Interviewer: The target is human Retrotransposon Gag-like protein 8C: MDGRVQLIKALLALPIRPATRRWRNPIPFPETFDGDTDRLPEFIVQTGSYMFVDENTFSSDALKVTFLITRLTGPALQWVIPYIKKESPLLNDYRGFLAEMKRVFGWEEDEDF

The starting antibody Fv, numbered sequentially along each chain, is: VH: QVQLQESGPGLVKPSETLSLTCTVSGFRIKRSPWHWVRQAPGKGLEWLGVIFPDSDAEYNTPFTSRLTISVDTSKNQFSLKLSSVTAADTAVYYCARQYILALLHWGQGTLVTVSS VL: EIVLTQSPDFQSVTPKEKVTITCRASQSVLLNLHWYQQKPDQSPKLLIKHATTLNSGIPSRFSGSGSGTDFTLTINSLEAEDAATYYCQQSYDTEYTFGQGTKLEIK

Structure prediction before any mutation:
Amino acid sequence: MDGRVQLIKALLALPIRPATRRWRNPIPFPETFDGDTDRLPEFIVQTGSYMFVDENTFSSDALKVTFLITRLTGPALQWVIPYIKKESPLLNDYRGFLAEMKRVFGWEEDEDF
Amino acid sequence: QVQLQESGPGLVKPSETLSLTCTVSGFRIKRSPWHWVRQAPGKGLEWLGVIFPDSDAEYNTPFTSRLTISVDTSKNQFSLKLSSVTAADTAVYYCARQYILALLHWGQGTLVTVSS
Amino acid sequence: EIVLTQSPDFQSVTPKEKVTITCRASQSVLLNLHWYQQKPDQSPKLLIKHATTLNSGIPSRFSGSGSGTDFTLTINSLEAEDAATYYCQQSYDTEYTFGQGTKLEIK
């Protein structure tokens, strides 16, 4: 039996083990955001950090924006629903969606990033 | 703590430009959206427009051609200009701060009369 | 444009009674509806935000209810100082709109 065939079969068997058993996102699951201006910087950092270390899950802007929306509650969730109903282009634009949140809920001037 | 104060001429001639300034104290103007709302004598509240932290503005549709809202961050002020005024523009003008989509803080209001 | 229609336009009320004011939206605004009180010669004051949340410093006799198109402001034991005009306002659209107002007077 060819040893390369056995090696290929063994390598192909590696994906059978659930990745979730060996890897967990080291960033704490982000807290929810209800629209409080003072909490928006923390929300952006928490959600951004959580997504950054898990590129396989957060592989598109649509997935990133969807994740942000799942973390919205109360007035912030009520605010975003019209964007979903209208199929806003921002739903596929992570940076644009963050910019919209900043202008609606307020943001400290943040030049020199 | 957060205080808003409208200022500007109380009398404006027809066809001229109404110009008002809202001075904000106790809060940095770039940290939230800011609104103008007016009230004609004996009438209800009428929303005019909003200016956002990025200096983008949205206007009530009937006013789109006449209304400009702007911000001066160095003075912590935002302003309203309404061109081609008529007697129908006579009103008390309020500035207000948006917080979580509601209008939380309001100025005292300033009466502007449009009269020959 | 989202039109808000309040009812009644005017109500003469007796102290200590329960008062209700309604606001109907021309389309659903979900919970994006806020209530303001305006006393004579004063600025509007935020009472209820997001349909049901009492704003800080507002007496507990005020409450809000409803969602979608039908909203109610309730004053559970009217006091003389509550004589004012009340407005609903929607923030569902980027163009905010106000209801026409409801004036309460004390008998």

Where do they meet?

Designer: The heavy loops face target D36, W79, R103, V104 and E108, while the light loops lie along a helical stretch from target P75 to P82. All structures and binding changes here are computational predictions, not measurements.

Interviewer: Would a mutant with heavy R31Y and I100S be a stronger or weaker candidate?

Designer: Far weaker, the predictions say. Originally, heavy R31 in CDR-H1 forms salt bridges with target D38 and E108, and heavy I100 in CDR-H3 rests against target G35, D36 and P75. The mutant has no reliable placement, and neither swap can be blamed alone.

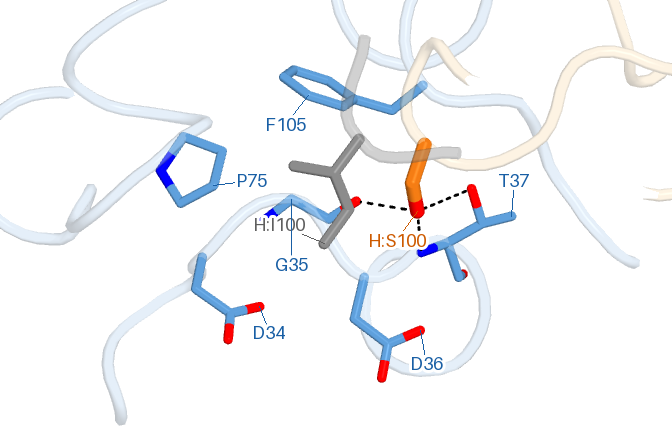
Heavy I100S near target G35, D36 and P75, with the old side chain gray, the new one orange and target residues blue. Dashes in these pictures mark polar contacts in a single prediction; the description keeps to bonds found in a majority of the models.

Interviewer: Do heavy F52L and Y99K with light T94K weaken or strengthen binding?

Designer: They weaken it, as modelled. Heavy 52 in CDR-H2 still meets target R103, but heavy 99 loses its hydrogen bond to target D36, and packing against target V104 and W79 disappears. In CDR-L3, where threonine has no lasting contact, light K94 pairs with target E100, though near the positive R103. The losses may outweigh that new pair.

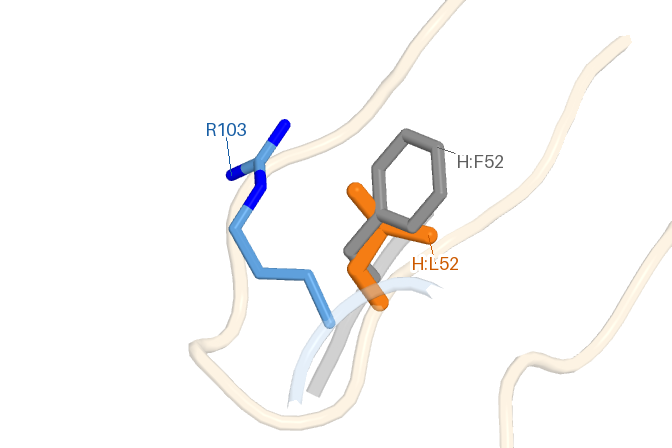
Heavy F52L beside target R103.

Interviewer: What happens with heavy I100F alone?

Designer: Predicted binding gets much weaker, and no convincing complex emerges. Isoleucine's spot against target G35, D36 and P75 may be too tight for an aromatic ring.

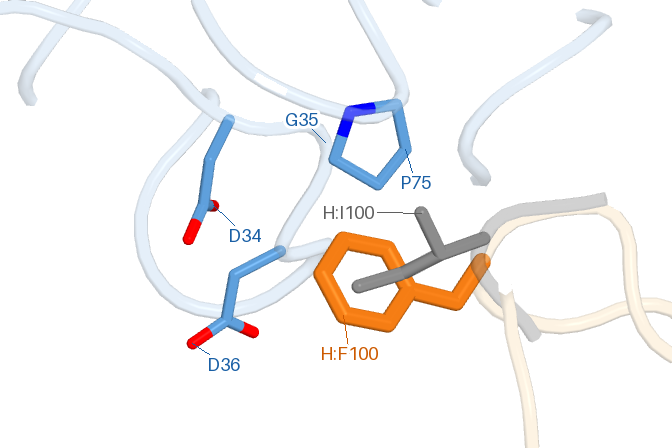
Heavy I100F near target G35, D36 and P75.

Interviewer: Would it bind better or worse after heavy R31S and light L30Y?

Designer: Better, by prediction, so this becomes the running best. Heavy 31 trades its salt bridges for a backbone-to-backbone hydrogen bond with target W107 and contact with E108. Heavy R28 also loses its bridge to E108. Light Y30 in CDR-L1 lies against target I81 as leucine does, perhaps covering it more fully. Either swap could be responsible.

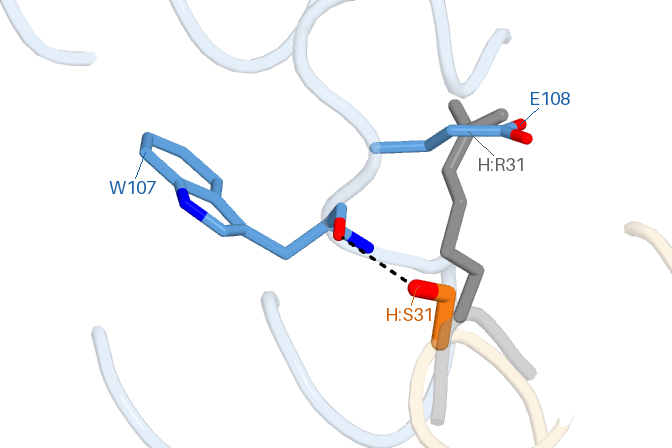
Heavy R31S near target W107 and E108, with the old binder laid onto the new pose.

Interviewer: Would adding heavy F52Y and D54N make a stronger or weaker candidate?

Designer: A far weaker one is predicted. Both positions still touch target R103, but neutral asparagine cannot keep the salt bridge heavy D54 makes in the running best. Heavy D56 loses its bridge too, and light N32 lets go of target Q78. That suggests the arginine needs negative charge around it.

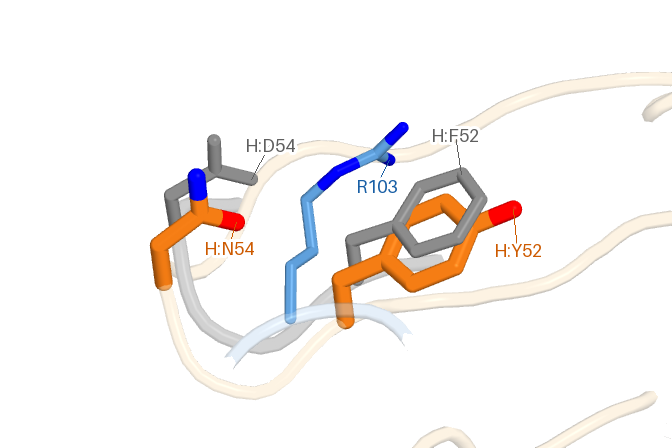
Heavy F52Y and D54N around target R103.

Interviewer: Does heavy S31M weaken or strengthen binding?

Designer: Neither; computed binding is steady, and serine stays. Methionine leans on target W107 and E108 without the backbone hydrogen bond. Heavy R28 regains its bridge to target E108 while heavy Y99 loses its bond to target D36, so the changes may cancel.

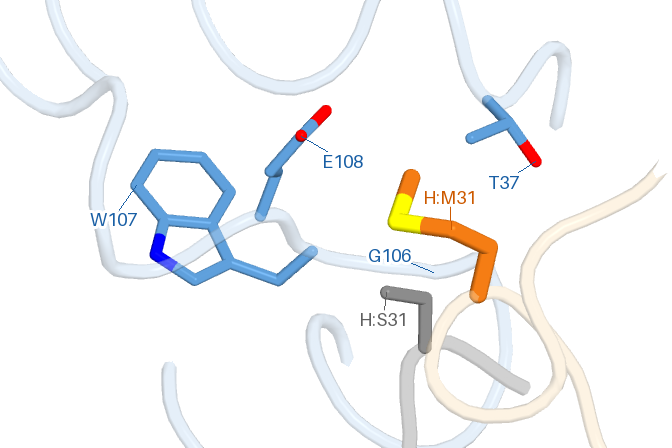
Heavy S31M beside target W107 and E108.

Interviewer: What happens if we go with heavy P33K?

Designer: Expected binding falls sharply. Heavy P33 sits against target V104, and the mutant cannot be placed with confidence. A long, charged lysine probably suits that nonpolar spot poorly, and proline may also help shape CDR-H1.

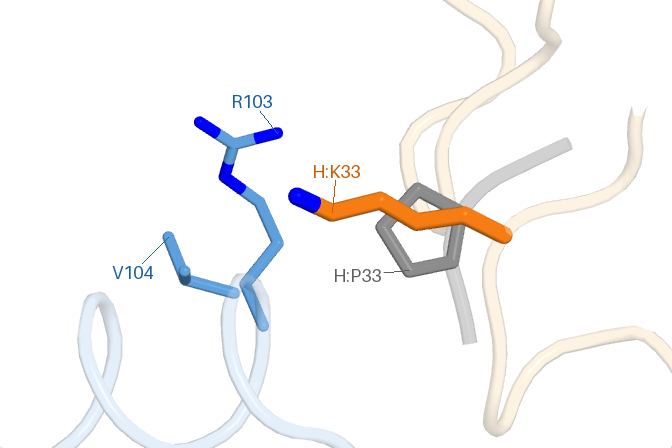
Heavy P33K near target R103 and V104.

Interviewer: Better or worse after light Y30G?

Designer: Worse, in the model. Glycine gives up tyrosine's contact with target I81 and only grazes Q78, while heavy D54 loses its bridge to target R103. Covering I81 apparently takes a substantial side chain.

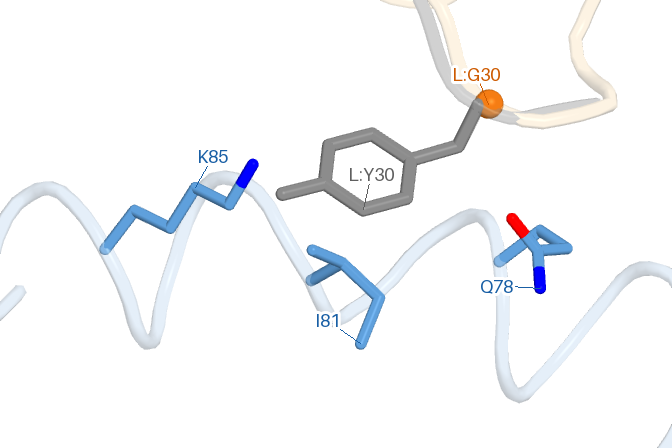
Light Y30G near target Q78, I81 and K85.

Interviewer: Is a mutant with heavy P33L and F52G a stronger or weaker candidate?

Designer: Much weaker, by prediction, with no trustworthy arrangement. The swaps replace the proline on target V104 and remove the ring on target R103. Either could unsettle this patch.

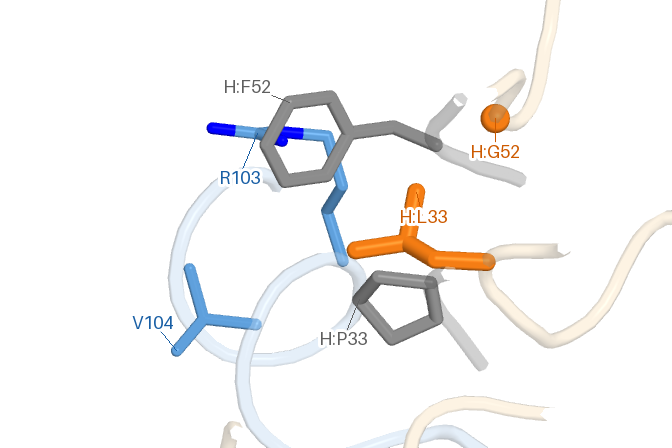
Heavy P33L and F52G beside target R103 and V104.

Interviewer: Does heavy S31R with light Y30G and N32S weaken or strengthen binding?

Designer: It weakens predicted binding. Heavy 31 exchanges its backbone bond to target W107 for bridges to D38 and E108. Light G30 leaves target I81, and light S32 merely brushes target Q78, whose backbone the asparagine hydrogen-bonds. Heavy D54's bridge goes too. Extra charge pairs from CDR-H1 seem unable to compensate.

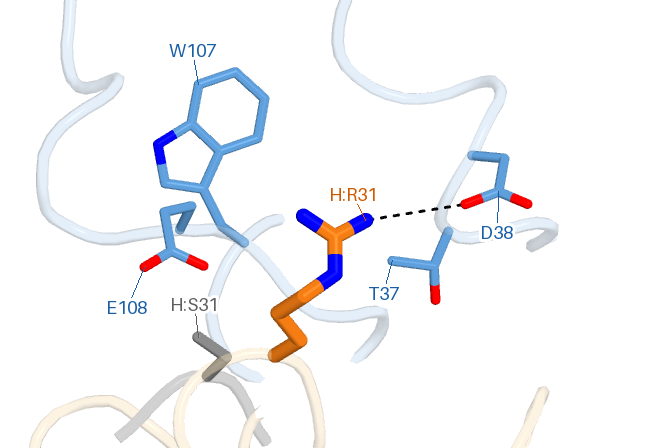
Heavy S31R near target D38, W107 and E108.

Interviewer: What happens with heavy F52Y and I100S?

Designer: Modelled binding gets far weaker. The original residues touch target R103 and target G35 and P75, respectively, but the mutant finds no dependable fit. Both mutants containing heavy I100S share that fate, which casts suspicion on the small polar serine without isolating it.

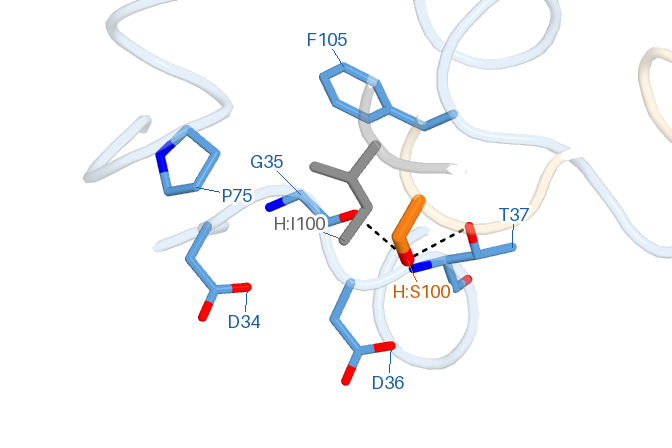
Heavy I100S among target G35, D36, P75 and F105.

Interviewer: Would it bind better or worse after light N32H and Y92F?

Designer: Far worse is the prediction. Light N32 holds target Q78, and light Y92 lies against target P82. Histidine is bulkier and phenylalanine lacks the hydroxyl, but the complex is too uncertain to show which matters.

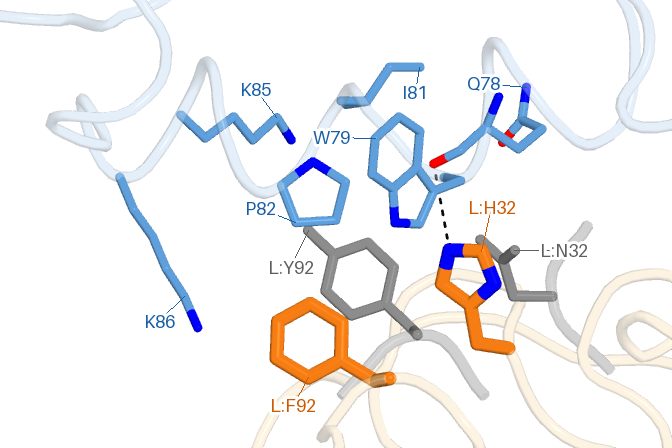
Light N32H and Y92F near target Q78, W79 and P82.

Interviewer: Would light L31K be a stronger or weaker candidate?

Designer: Weaker, as computed. Lysine keeps both leucine's backbone hydrogen bond and its packing with target Q78, and heavy R28 even gains contacts with target E109 and E111. The contacts don't explain this one.

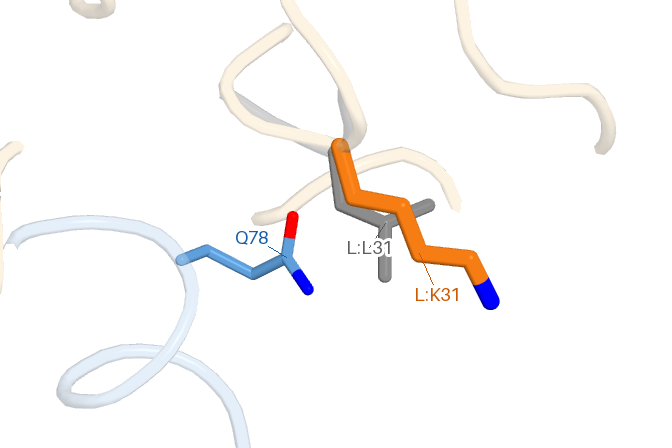
Light L31K beside target Q78.

Interviewer: Does heavy S31F weaken or strengthen binding?

Designer: It greatly weakens expected binding. Phenylalanine keeps the backbone bond to target W107 and spreads across W107, E108 and E109. Yet heavy D54 loses its bridge to target R103, and light N32 releases target Q78. A rigid ring here may shift the antibody, gaining local contact at the expense of distant ones.

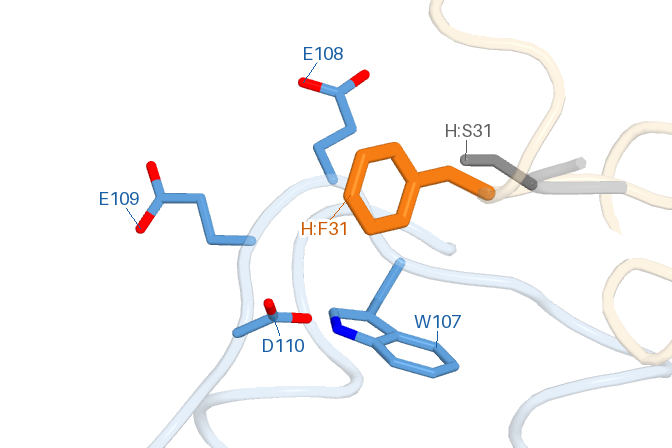
Heavy S31F near target W107, E108 and E109.

Interviewer: What happens with heavy F52Y by itself?

Designer: Predicted binding improves slightly, making this the running best. Either ring rests on target R103, and no new contact explains the gain. It does suggest that the earlier losses involving this swap owe more to its partners, heavy D54N and I100S.

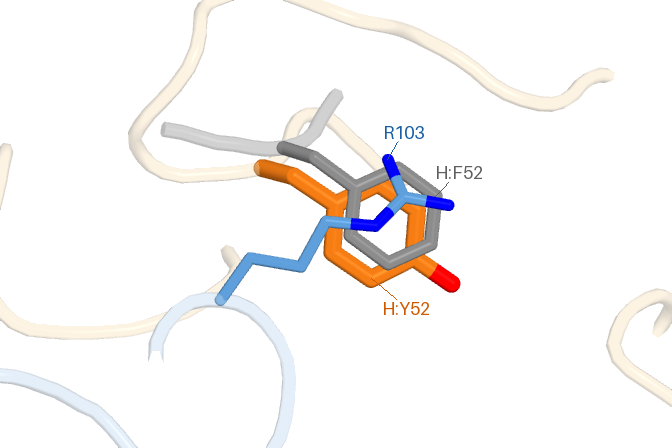
Heavy F52Y beside target R103.

Interviewer: Better or worse after heavy S31R and Y52F with light T94K?

Designer: Better, the model says, and all three are kept. Heavy R31 replaces serine's hydrogen bonds to target W107 and E108 with packing and a salt bridge on E108. Heavy F52 stays against target R103. Light K94 adds a bridge to target E100 that threonine lacks, despite the like charge of R103 nearby. That bridge is a plausible contributor, though no mutant tests it alone.

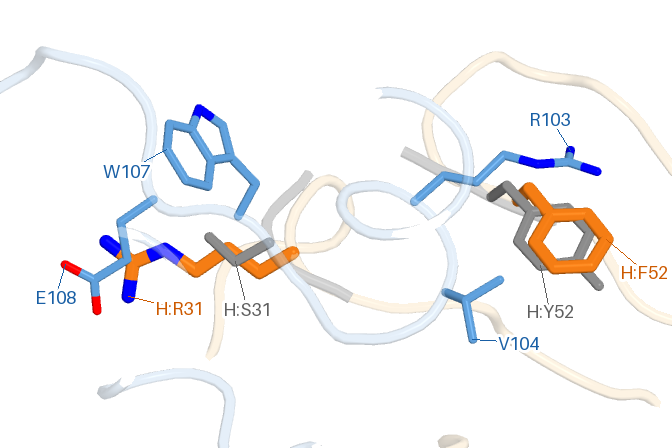
Heavy S31R and Y52F near target R103, V104, W107 and E108.

Interviewer: Which design is best overall?

Designer: That one: VH: QVQLQESGPGLVKPSETLSLTCTVSGFRIKRSPWHWVRQAPGKGLEWLGVIFPDSDAEYNTPFTSRLTISVDTSKNQFSLKLSSVTAADTAVYYCARQYILALLHWGQGTLVTVSS VL: EIVLTQSPDFQSVTPKEKVTITCRASQSVYLNLHWYQQKPDQSPKLLIKHATTLNSGIPSRFSGSGSGTDFTLTINSLEAEDAATYYCQQSYDKEYTFGQGTKLEIK

Both heavy positions are back to their starting residues, so only light L30Y and T94K remain. It is predicted to bind far better than the start.

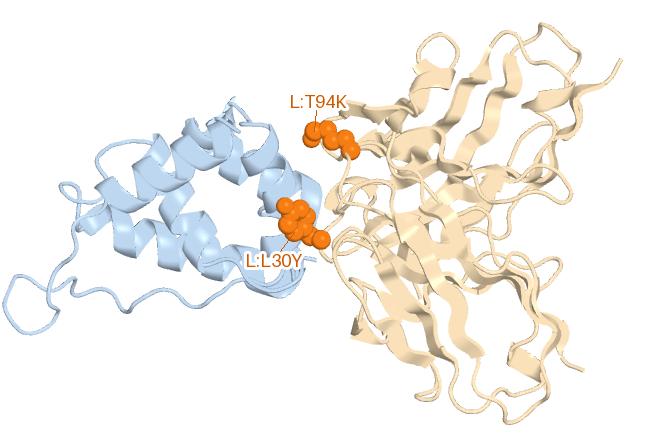
The whole final complex, with the target pale blue, the binder pale orange and side chains differing from the start as orange spheres.

Interviewer: So what does this target want from a binder?

Designer: The predictions favor surrounding target R103 with an aromatic ring at heavy 52 and acidic heavy D54 and D56. They favor compact nonpolar contacts, with heavy P33 on target V104 and heavy I100 on target G35 and P75, alongside heavy Y99 hydrogen-bonding to target D36. On the light chain, they favor N32 at target Q78, plus the combination of tyrosine at 30 over target I81 and lysine at 94 facing target E100.

Heavy 31 accommodates arginine, serine or methionine, but aromatic rings there look best avoided. So do lysine at heavy 33 or light 31, glycine at light 30, phenylalanine or serine at heavy 100, and removing the charge at heavy 54.